Interviewer: The target is a response regulator transcription factor from Vibrio, possibly just one domain of it: MEQANHSGLIDSKQAVRIQSLFKLTKSETALLSHLDFCSTNAQIGERACKSEHTVKRHLRQIYKKLGVNSRVQLICKLADQTPEADHEYDKAKSHIETLAAFQRYRTGEDQRTFEETGLTPKAISDSINWSIETLSKIYLP

The starting design is a 71-residue minibinder: RRVRLSKAERRRAFRIYRRNWAPGMSRREARRRFRRSLRINQRANEDILGEGAVVYYLEDDEDDEDDDDDD

Folding the sequences together gives this model.
């Protein structure tokens, strides 16, 4: 159990980015690192060394500034703002586009030659391997 | 006023929960703890937003019904 890194969702770099994007105060931003899914407001206050009343006040402002109405929505929105999530989305999009292009070529919907499509055997193989790994992580954890 | 998470929002929240707070736990056990966590979350939100702003995590989830993942 690592007391120094109990944020669960975001590190300090991500917190600074979120602070800038949503104009959070320093105190509001600091509270984000103590959020988790199952803690009461009092438990969050204990970890943050703040009273429960202060925690509730800060969370109310955080909800307002981020446009959310629940801790669940807050957590999901924070996950959307992480650089890791952006990178994984771009990676997935690229592989999906490659496989879609190959399917159009293979079925004759795209009647250009293989060379004209711009696809390579390596790109197709990489995208197939990515798909197998990704689906395995989702359904075979 | 009642706030209902969409099915997609609940699925995303469950995935985030499993990744960050239930790594290596079976899907069935993680879902049970997630549902308990939603009830705690609902009460914590009432404390923040006031008595009229209750967040309900509805248990009528087609993909989260226990009969589709029992065995």
């Amino acid at each position: 159990m690592e007391q120094a890194n109990h944020s669960g969702l975001i590190d300090s770099k991500q917190a600074v980015r979120i602070q800038s994007l949503f104009k959070l105060t320093k105190s509001e931003t600091a509270l984000l690192s103590h959020l988790d899914f199952c803690s009461t407001n009092a438990q969050i206050g204990e970890r943050a060394c703040k009273s429960e009343h202060t925690v509730k006040r800060h969370l109310r402002q955080i909800y307002k500034k981020l446009g959310v109405n629940s801790r669940v929505q807050l957590i999901c929105k924070l996950a959307d703002q992480t650089p890791e999530a952006d990178h994984e989305y771009d990676k997935a999009k690229s592989h999906i586009e490659t496989l879609a292009a190959f399917q159009r070529y293979r079925t004759g919907e795209d009647q250009r030659t293989f060379e004209e499509t711009g696809l390579t055997p390596k790109a197709i193989s990489d995208s197939i391997n990515w798909s197998i790994e990704t689906l395995s992580k989702i359904y075979l954890p | 006023r009642r706030v209902r998470l969409s099915k997609a929002e609940r699925r995303r929240a469950f995935r985030i929960y499993r990744r960050n707070w239930a790594p290596g736990m079976s899907r069935r056990e993680a879902r049970r703890r997630f549902r308990r966590s939603l009830r705690i979350n609902q009460r914590a939100n009432e404390d923040i937003l006031g008595e009229g702003a209750v967040v309900y995590y509805l248990e009528d989830d087609e993909d989260d019904e226990d009969d589709d993942d029992d065995d």

Where do they meet?

Designer: The binder's two leading helices surround the target's Phe37, and the second runs on past the target's Arg71 to Tyr63. All structures and changes in binding here are computed, with nothing measured. Substitutions are always in the binder, and the residues they touch are the target's.

Interviewer: What about asparagine 41 to aspartate with asparagine 45 to glutamine?

Designer: Asn41 hydrogen-bonds to the Phe37 backbone and touches Arg71; Asn45 bonds to Tyr63 and touches Ser70. Predicted binding is weaker. Gln45 keeps its bond, while Asp41 trades the backbone bond for a salt bridge with Arg71, perhaps a poor exchange.

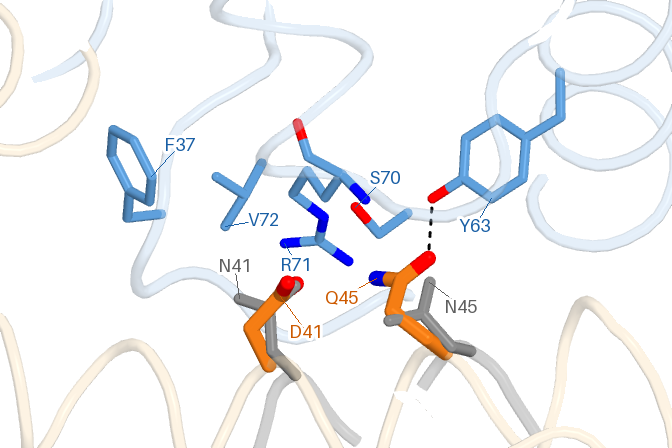
Asparagine 41 to aspartate and asparagine 45 to glutamine near Phe37, Tyr63 and Arg71, with old side chains gray, new ones orange and target residues blue. Here and below, any dashes link polar atoms that lie close in one sampled model; the text counts only contacts that most of the models share.

Interviewer: Alanine 44 to threonine, aspartate 47 to tryptophan and isoleucine 48 to tyrosine?

Designer: Ala44's backbone bonds to the target's Asn41, Asp47 sits near the like-charged Glu52, and Ile48 nestles among Lys56, Leu59, Arg60 and Tyr63. The predicted loss is large. No reliable pose emerges; three bigger side chains may crowd this patch.

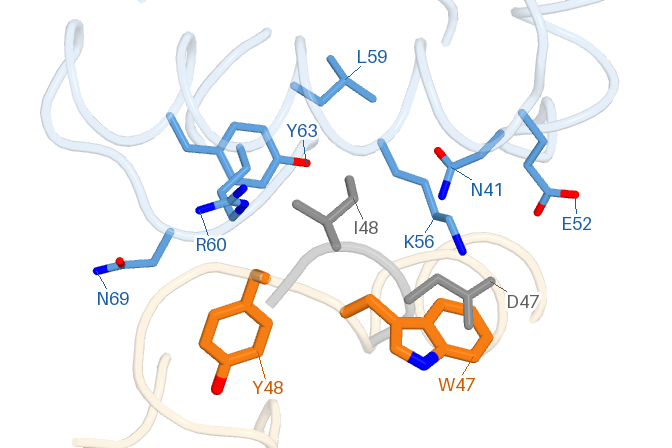
Isoleucine 48 to tyrosine and aspartate 47 to tryptophan, overlaid on the baseline pose near Glu52, Lys56 and Tyr63.

Interviewer: Leucine 49 to phenylalanine with tyrosine 57 to glutamine?

Designer: Leu49 touches Tyr63 and Asn69; Tyr57 has no lasting contact. Predicted binding is essentially unchanged. Phe49 lies against Arg60 and Tyr63, but the binder's Asn45 loses its bond, so the effects may cancel.

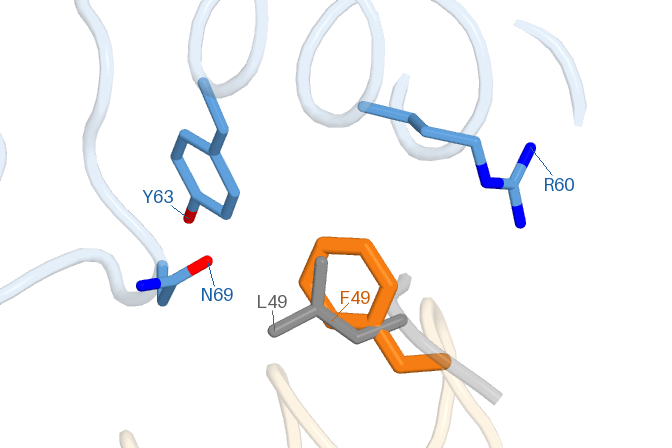
Leucine 49 to phenylalanine beside Arg60, Tyr63 and Asn69.

Interviewer: Tyrosine 17 to isoleucine, asparagine 20 to tyrosine and alanine 44 to phenylalanine?

Designer: Tyr17 rests on Phe37, Asn20 grazes Gly8 and Leu9, and Ala44 makes its backbone bond. The modelled interface deteriorates. All three replacements find contacts, but Phe44 lies along Cys38 to Thr40 without that bond, and the binder's Ala13 leaves Phe37. The added bulk may disturb the fit.

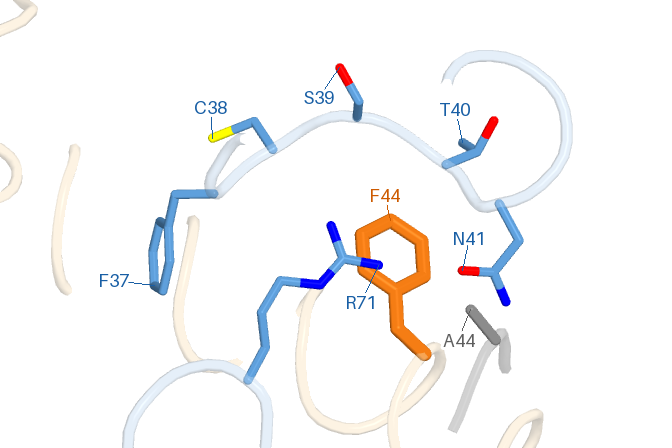
Alanine 44 to phenylalanine near Cys38, Ser39, Thr40 and Arg71.

Interviewer: Alanine 13 to asparagine, phenylalanine 34 to histidine and tyrosine 57 to arginine?

Designer: Ala13 and Phe34 both touch Phe37, while Tyr57 is uninvolved. This candidate is predicted to bind worse. Asn13 shifts to Val72 and His34 stays on Phe37, whose greasy ring probably prefers less polar neighbours.

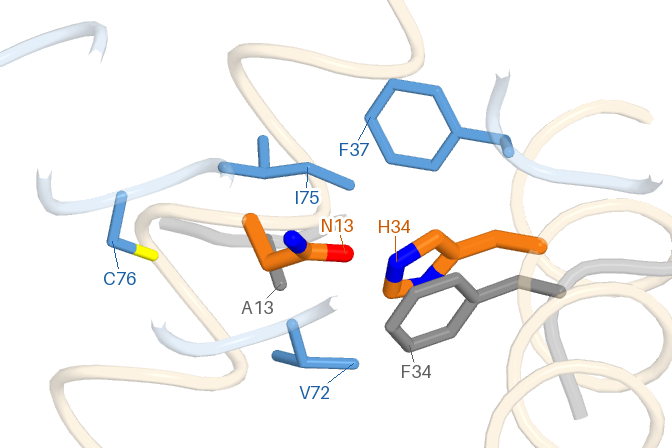
Alanine 13 to asparagine and phenylalanine 34 to histidine around Phe37 and Val72.

Interviewer: Phenylalanine 34 to leucine with asparagine 41 to lysine?

Designer: Phe34 contacts the Phe37 ring, and Asn41 its backbone. Predicted binding is much weaker, with no dependable pose. Lysine would bring positive charge beside Arg71, though the lost aromatic ring could also matter.

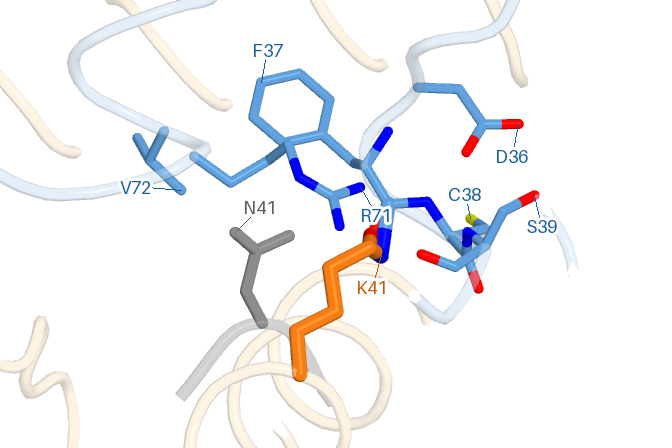
Asparagine 41 to lysine near Phe37 and Arg71.

Interviewer: Isoleucine 16 to tryptophan with tyrosine 57 to glutamate?

Designer: Ile16 touches Cys76 and Ala79; Tyr57 has no regular partner. There is a predicted loss. Trp16 reaches Leu9, Phe37, Ile75 and Ala79, but seems to displace its neighbours: the binder's Ala13 loses Phe37 and its Trp21 loses Ile75.

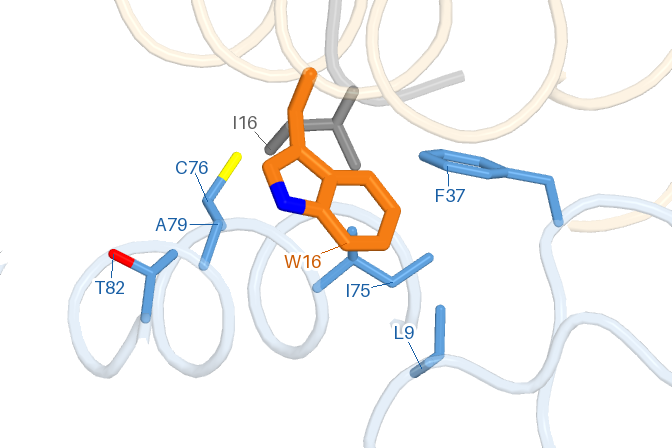
Isoleucine 16 to tryptophan among Leu9, Phe37, Ile75 and Ala79.

Interviewer: Leucine 5 to isoleucine with leucine 49 to proline?

Designer: Leu5 sits on Val72, and Leu49 on Tyr63 and Asn69. The modelled interface holds level. Ile5 adds Gln73, while Pro49 touches Lys56 and makes a backbone bond to Arg60. Both positions look adaptable.

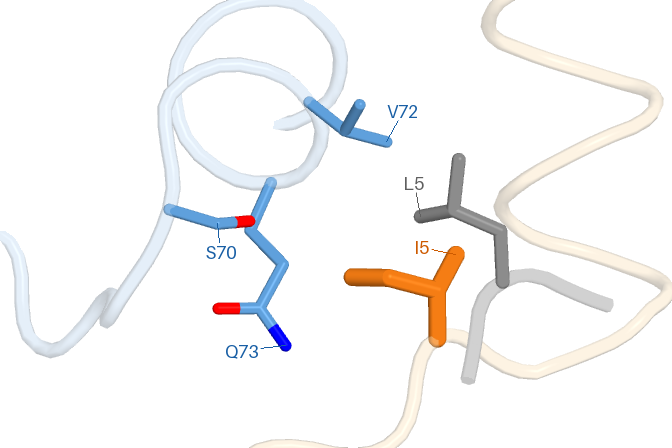
Leucine 5 to isoleucine beside Val72 and Gln73.

Interviewer: Leucine 5 to glutamine with isoleucine 16 to valine?

Designer: These touch Val72 and the Cys76 and Ala79 pair, respectively. Neither gain nor loss is predicted. Gln5 only brushes the target and Val16 keeps just Ala79, but a new salt bridge from the binder's Arg12 to Asp86 may compensate.

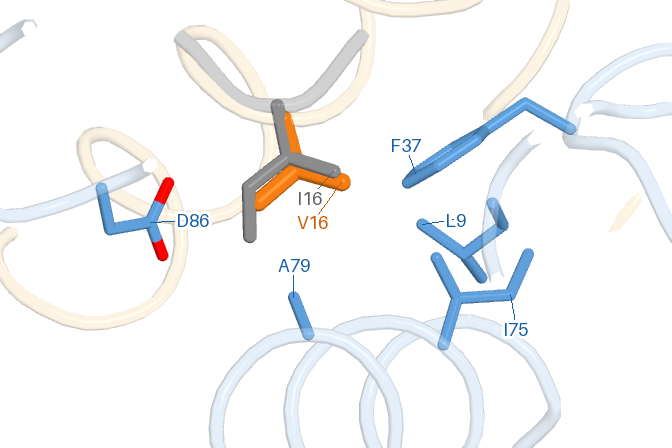
Isoleucine 16 to valine near Ile75 and Ala79, with the old binder overlaid on the new pose.

Interviewer: Arginine 12 to tyrosine, alanine 44 to asparagine and isoleucine 48 to serine?

Designer: Arg12 pairs with Asp80, Ala44 bonds to the target's Asn41, and Ile48 fills the patch by Leu59. Predicted binding weakens. Each replacement makes hydrogen bonds, but these apparently cannot repay a lost salt bridge and Ile48's hydrophobic packing.

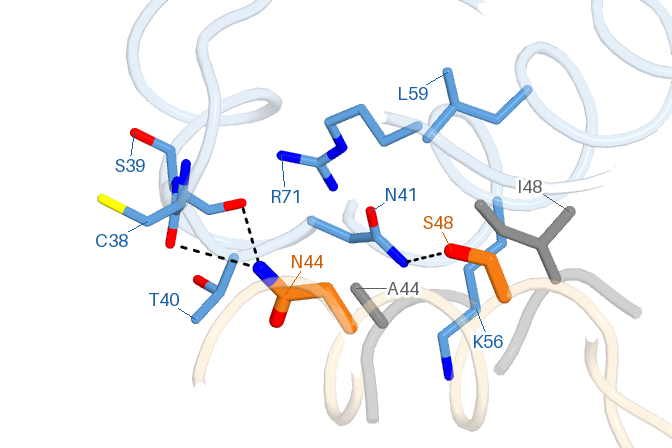
Isoleucine 48 to serine and alanine 44 to asparagine near the target's Cys38, Ser39, Asn41 and Leu59.

Interviewer: Asparagine 20 to glycine with asparagine 45 to tryptophan?

Designer: Asn20 skims Gly8 and Leu9; Asn45 bonds to Tyr63. The modelled interface deteriorates sharply, and the binder's placement becomes uncertain. Tryptophan may not fit between Tyr63 and Ser70, and glycine could loosen the first helix.

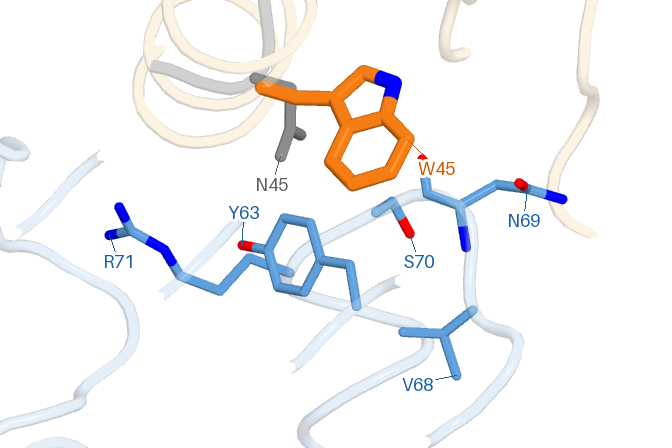
Asparagine 45 to tryptophan near Tyr63, Ser70 and Arg71.

Interviewer: Alanine 13 to methionine, arginine 18 to aspartate and alanine 44 to threonine?

Designer: Ala13 touches Phe37, Arg18 has no stable contact, and Ala44 supplies its backbone bond. The candidate is predicted to bind far worse. Without a trustworthy pose, I can only suspect that the alanines occupy tight spaces.

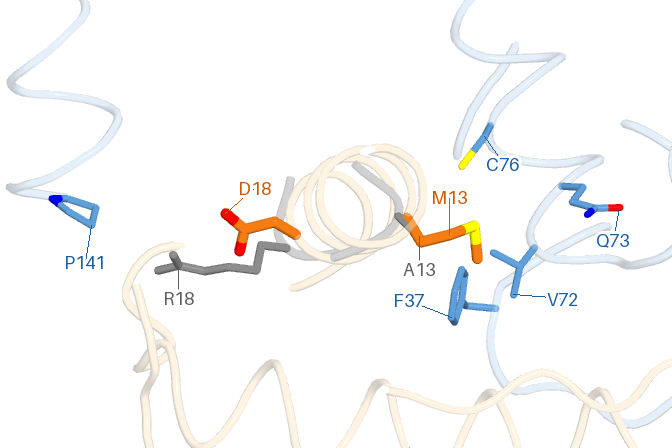
Alanine 13 to methionine and arginine 18 to aspartate, overlaid on the baseline pose with Phe37, Val72 and Cys76.

Interviewer: Alanine 13 to isoleucine, tryptophan 21 to leucine and aspartate 47 to asparagine?

Designer: Ala13 meets Phe37, Trp21 spans Leu9, Asp36, Phe37 and Ile75, and Asp47 lies near Glu52. A loss is predicted, and the pose is again unreliable. Leucine probably cannot cover tryptophan's surface, although either accompanying substitution could contribute.

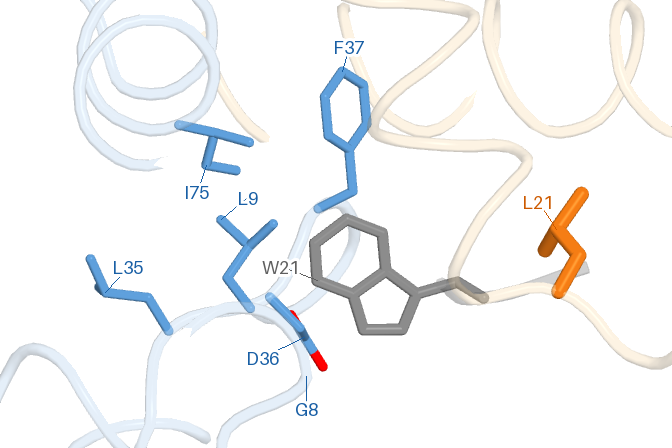
Tryptophan 21 to leucine, overlaid on the baseline pose near Leu9, Asp36, Phe37 and Ile75.

Interviewer: Asparagine 41 to serine with asparagine 45 to aspartate?

Designer: These asparagines bond to the Phe37 backbone and Tyr63, respectively. The predicted gain is large, and this candidate becomes the baseline. Both bonds survive, and Asp45 adds packing against Arg71 and a bond to its backbone. Carboxylates accept hydrogen bonds well, and the smaller serine may leave room for that arrangement.

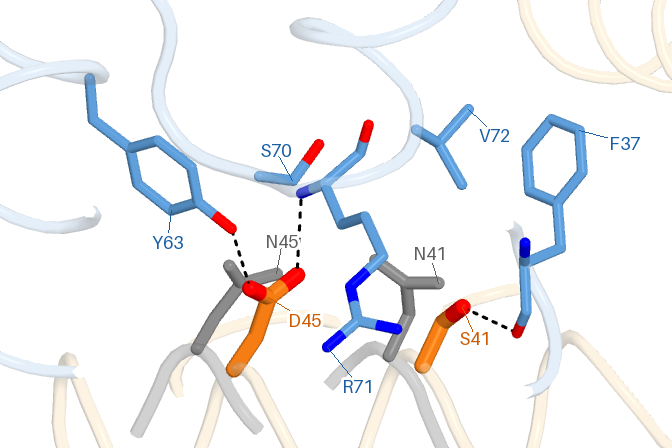
Asparagine 45 to aspartate and asparagine 41 to serine near Phe37, Tyr63 and Arg71.

Interviewer: From there, serine 41 back to asparagine, glutamate 62 to alanine and aspartate 64 to glutamate?

Designer: Ser41 bonds to the Phe37 backbone; the other two have no persistent contacts. Predicted binding is weaker. The restored asparagine bonds to both Phe37 and Arg71, yet the binder's Ile40 loses Ser39 and Thr40. That suggests serine fits better, without isolating its effect.

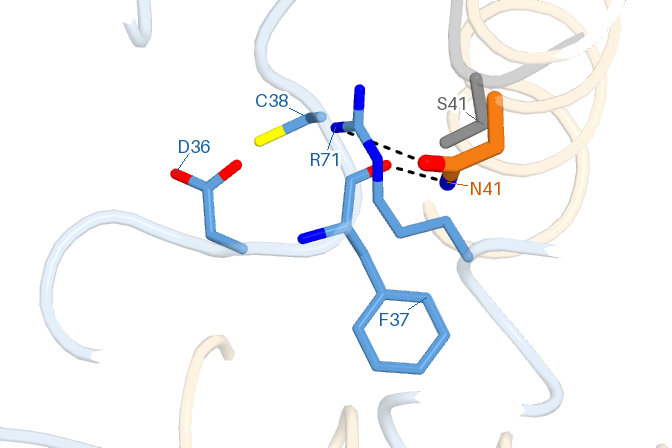
Serine 41 to asparagine near Phe37 and Arg71.

Interviewer: Tyrosine 17 to phenylalanine, phenylalanine 34 to aspartate and leucine 49 to phenylalanine?

Designer: Tyr17 and Phe34 flank Phe37, and Leu49 touches Tyr63. The modelled interface deteriorates greatly. Phe17 and Phe49 retain those contacts, but Asp34 disengages, and the binder's Ala13 and Trp21 also leave Phe37. A charge in this hydrophobic cluster is the likeliest cause.

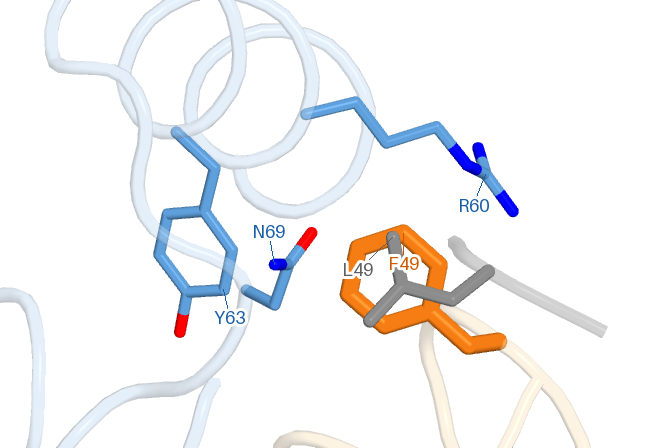
Leucine 49 to phenylalanine near Arg60 and Tyr63.

Interviewer: Arginine 12 to asparagine, alanine 44 to glycine and leucine 49 to valine?

Designer: Arg12 engages Cys76 and Asp80, Ala44 the target's Asn41, and Leu49 Tyr63. This one is predicted to bind worse. Gly44 and Val49 preserve their contacts, whereas Asn12 merely grazes Cys76, which points toward the missing salt bridge.

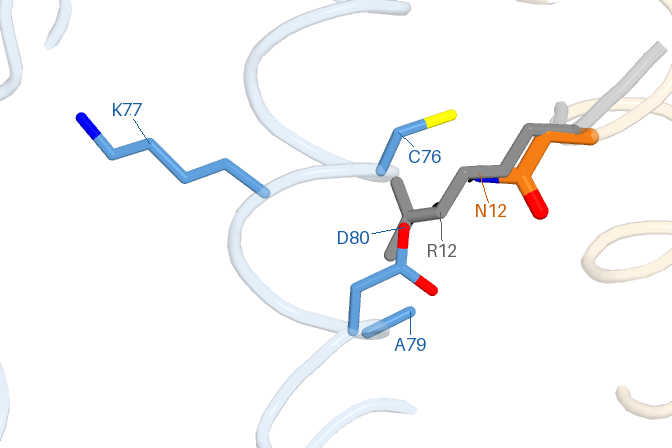
Arginine 12 to asparagine near Cys76 and Asp80.

Interviewer: Leucine 5 to valine, tyrosine 17 to phenylalanine and serine 37 to alanine?

Designer: Leu5 touches Val72 and Gln73, Tyr17 touches Phe37, and Ser37 touches Phe37 and Cys38. The modelled interface improves, making this the baseline. Val5 keeps Val72, and the other two keep their partners. Elsewhere, the binder's Arg4 gains a backbone bond to Gln73 and its Asp47 a salt bridge with Lys56. Shedding two hydroxyls may suit Phe37, but no single substitution can claim the credit.

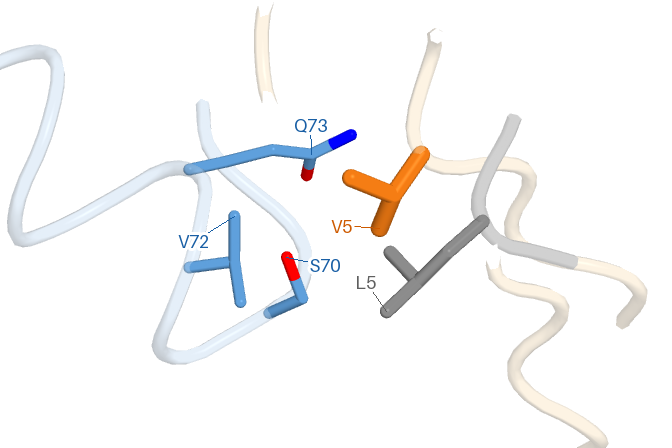
Leucine 5 to valine beside Val72 and Gln73.

Interviewer: Which design is best overall?

Designer: That one, which carries Val5, Phe17, Ala37, Ser41 and Asp45. Its modelled interface is confident, and it is predicted to bind far better than the start: RRVRVSKAERRRAFRIFRRNWAPGMSRREARRRFRRALRISQRADEDILGEGAVVYYLEDDEDDEDDDDDD

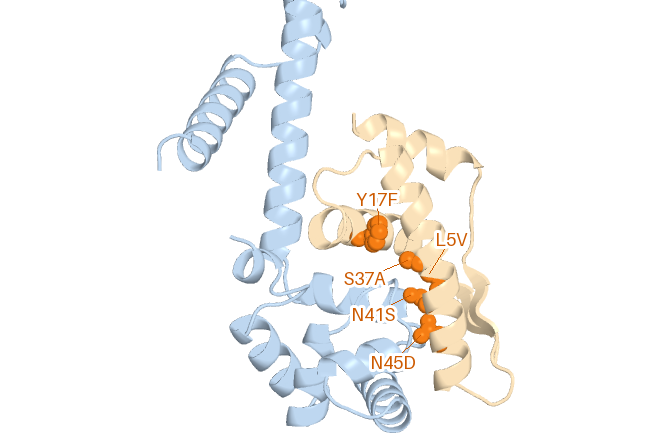
The final complex, with the target pale blue, the binder pale orange and side chains that differ from the start as orange spheres.

Interviewer: So what does this target want?

Designer: The predictions favor a nonpolar enclosure for the target's Phe37, built from aromatic rings at binder positions 17, 21 and 34 and alanines at 13 and 37. They favor short hydrogen-bonding side chains along the second helix: Ser41 for the Phe37 backbone, and Asp45 for Tyr63 and the Arg71 backbone. The binder's Arg12 pairs with Asp80, its Ile48 packs by Leu59 and Tyr63, and position 16 suits a modest aliphatic residue. Binder positions 5 and 49 appear more forgiving.

Since substitutions come in groups, the cautions are inferences: avoid extra bulk at binder positions 13, 16, 44 and 45, polarity at 34, and charge at 41. Additional contacts do not seem to pay when they disturb the packing around the target's Phe37.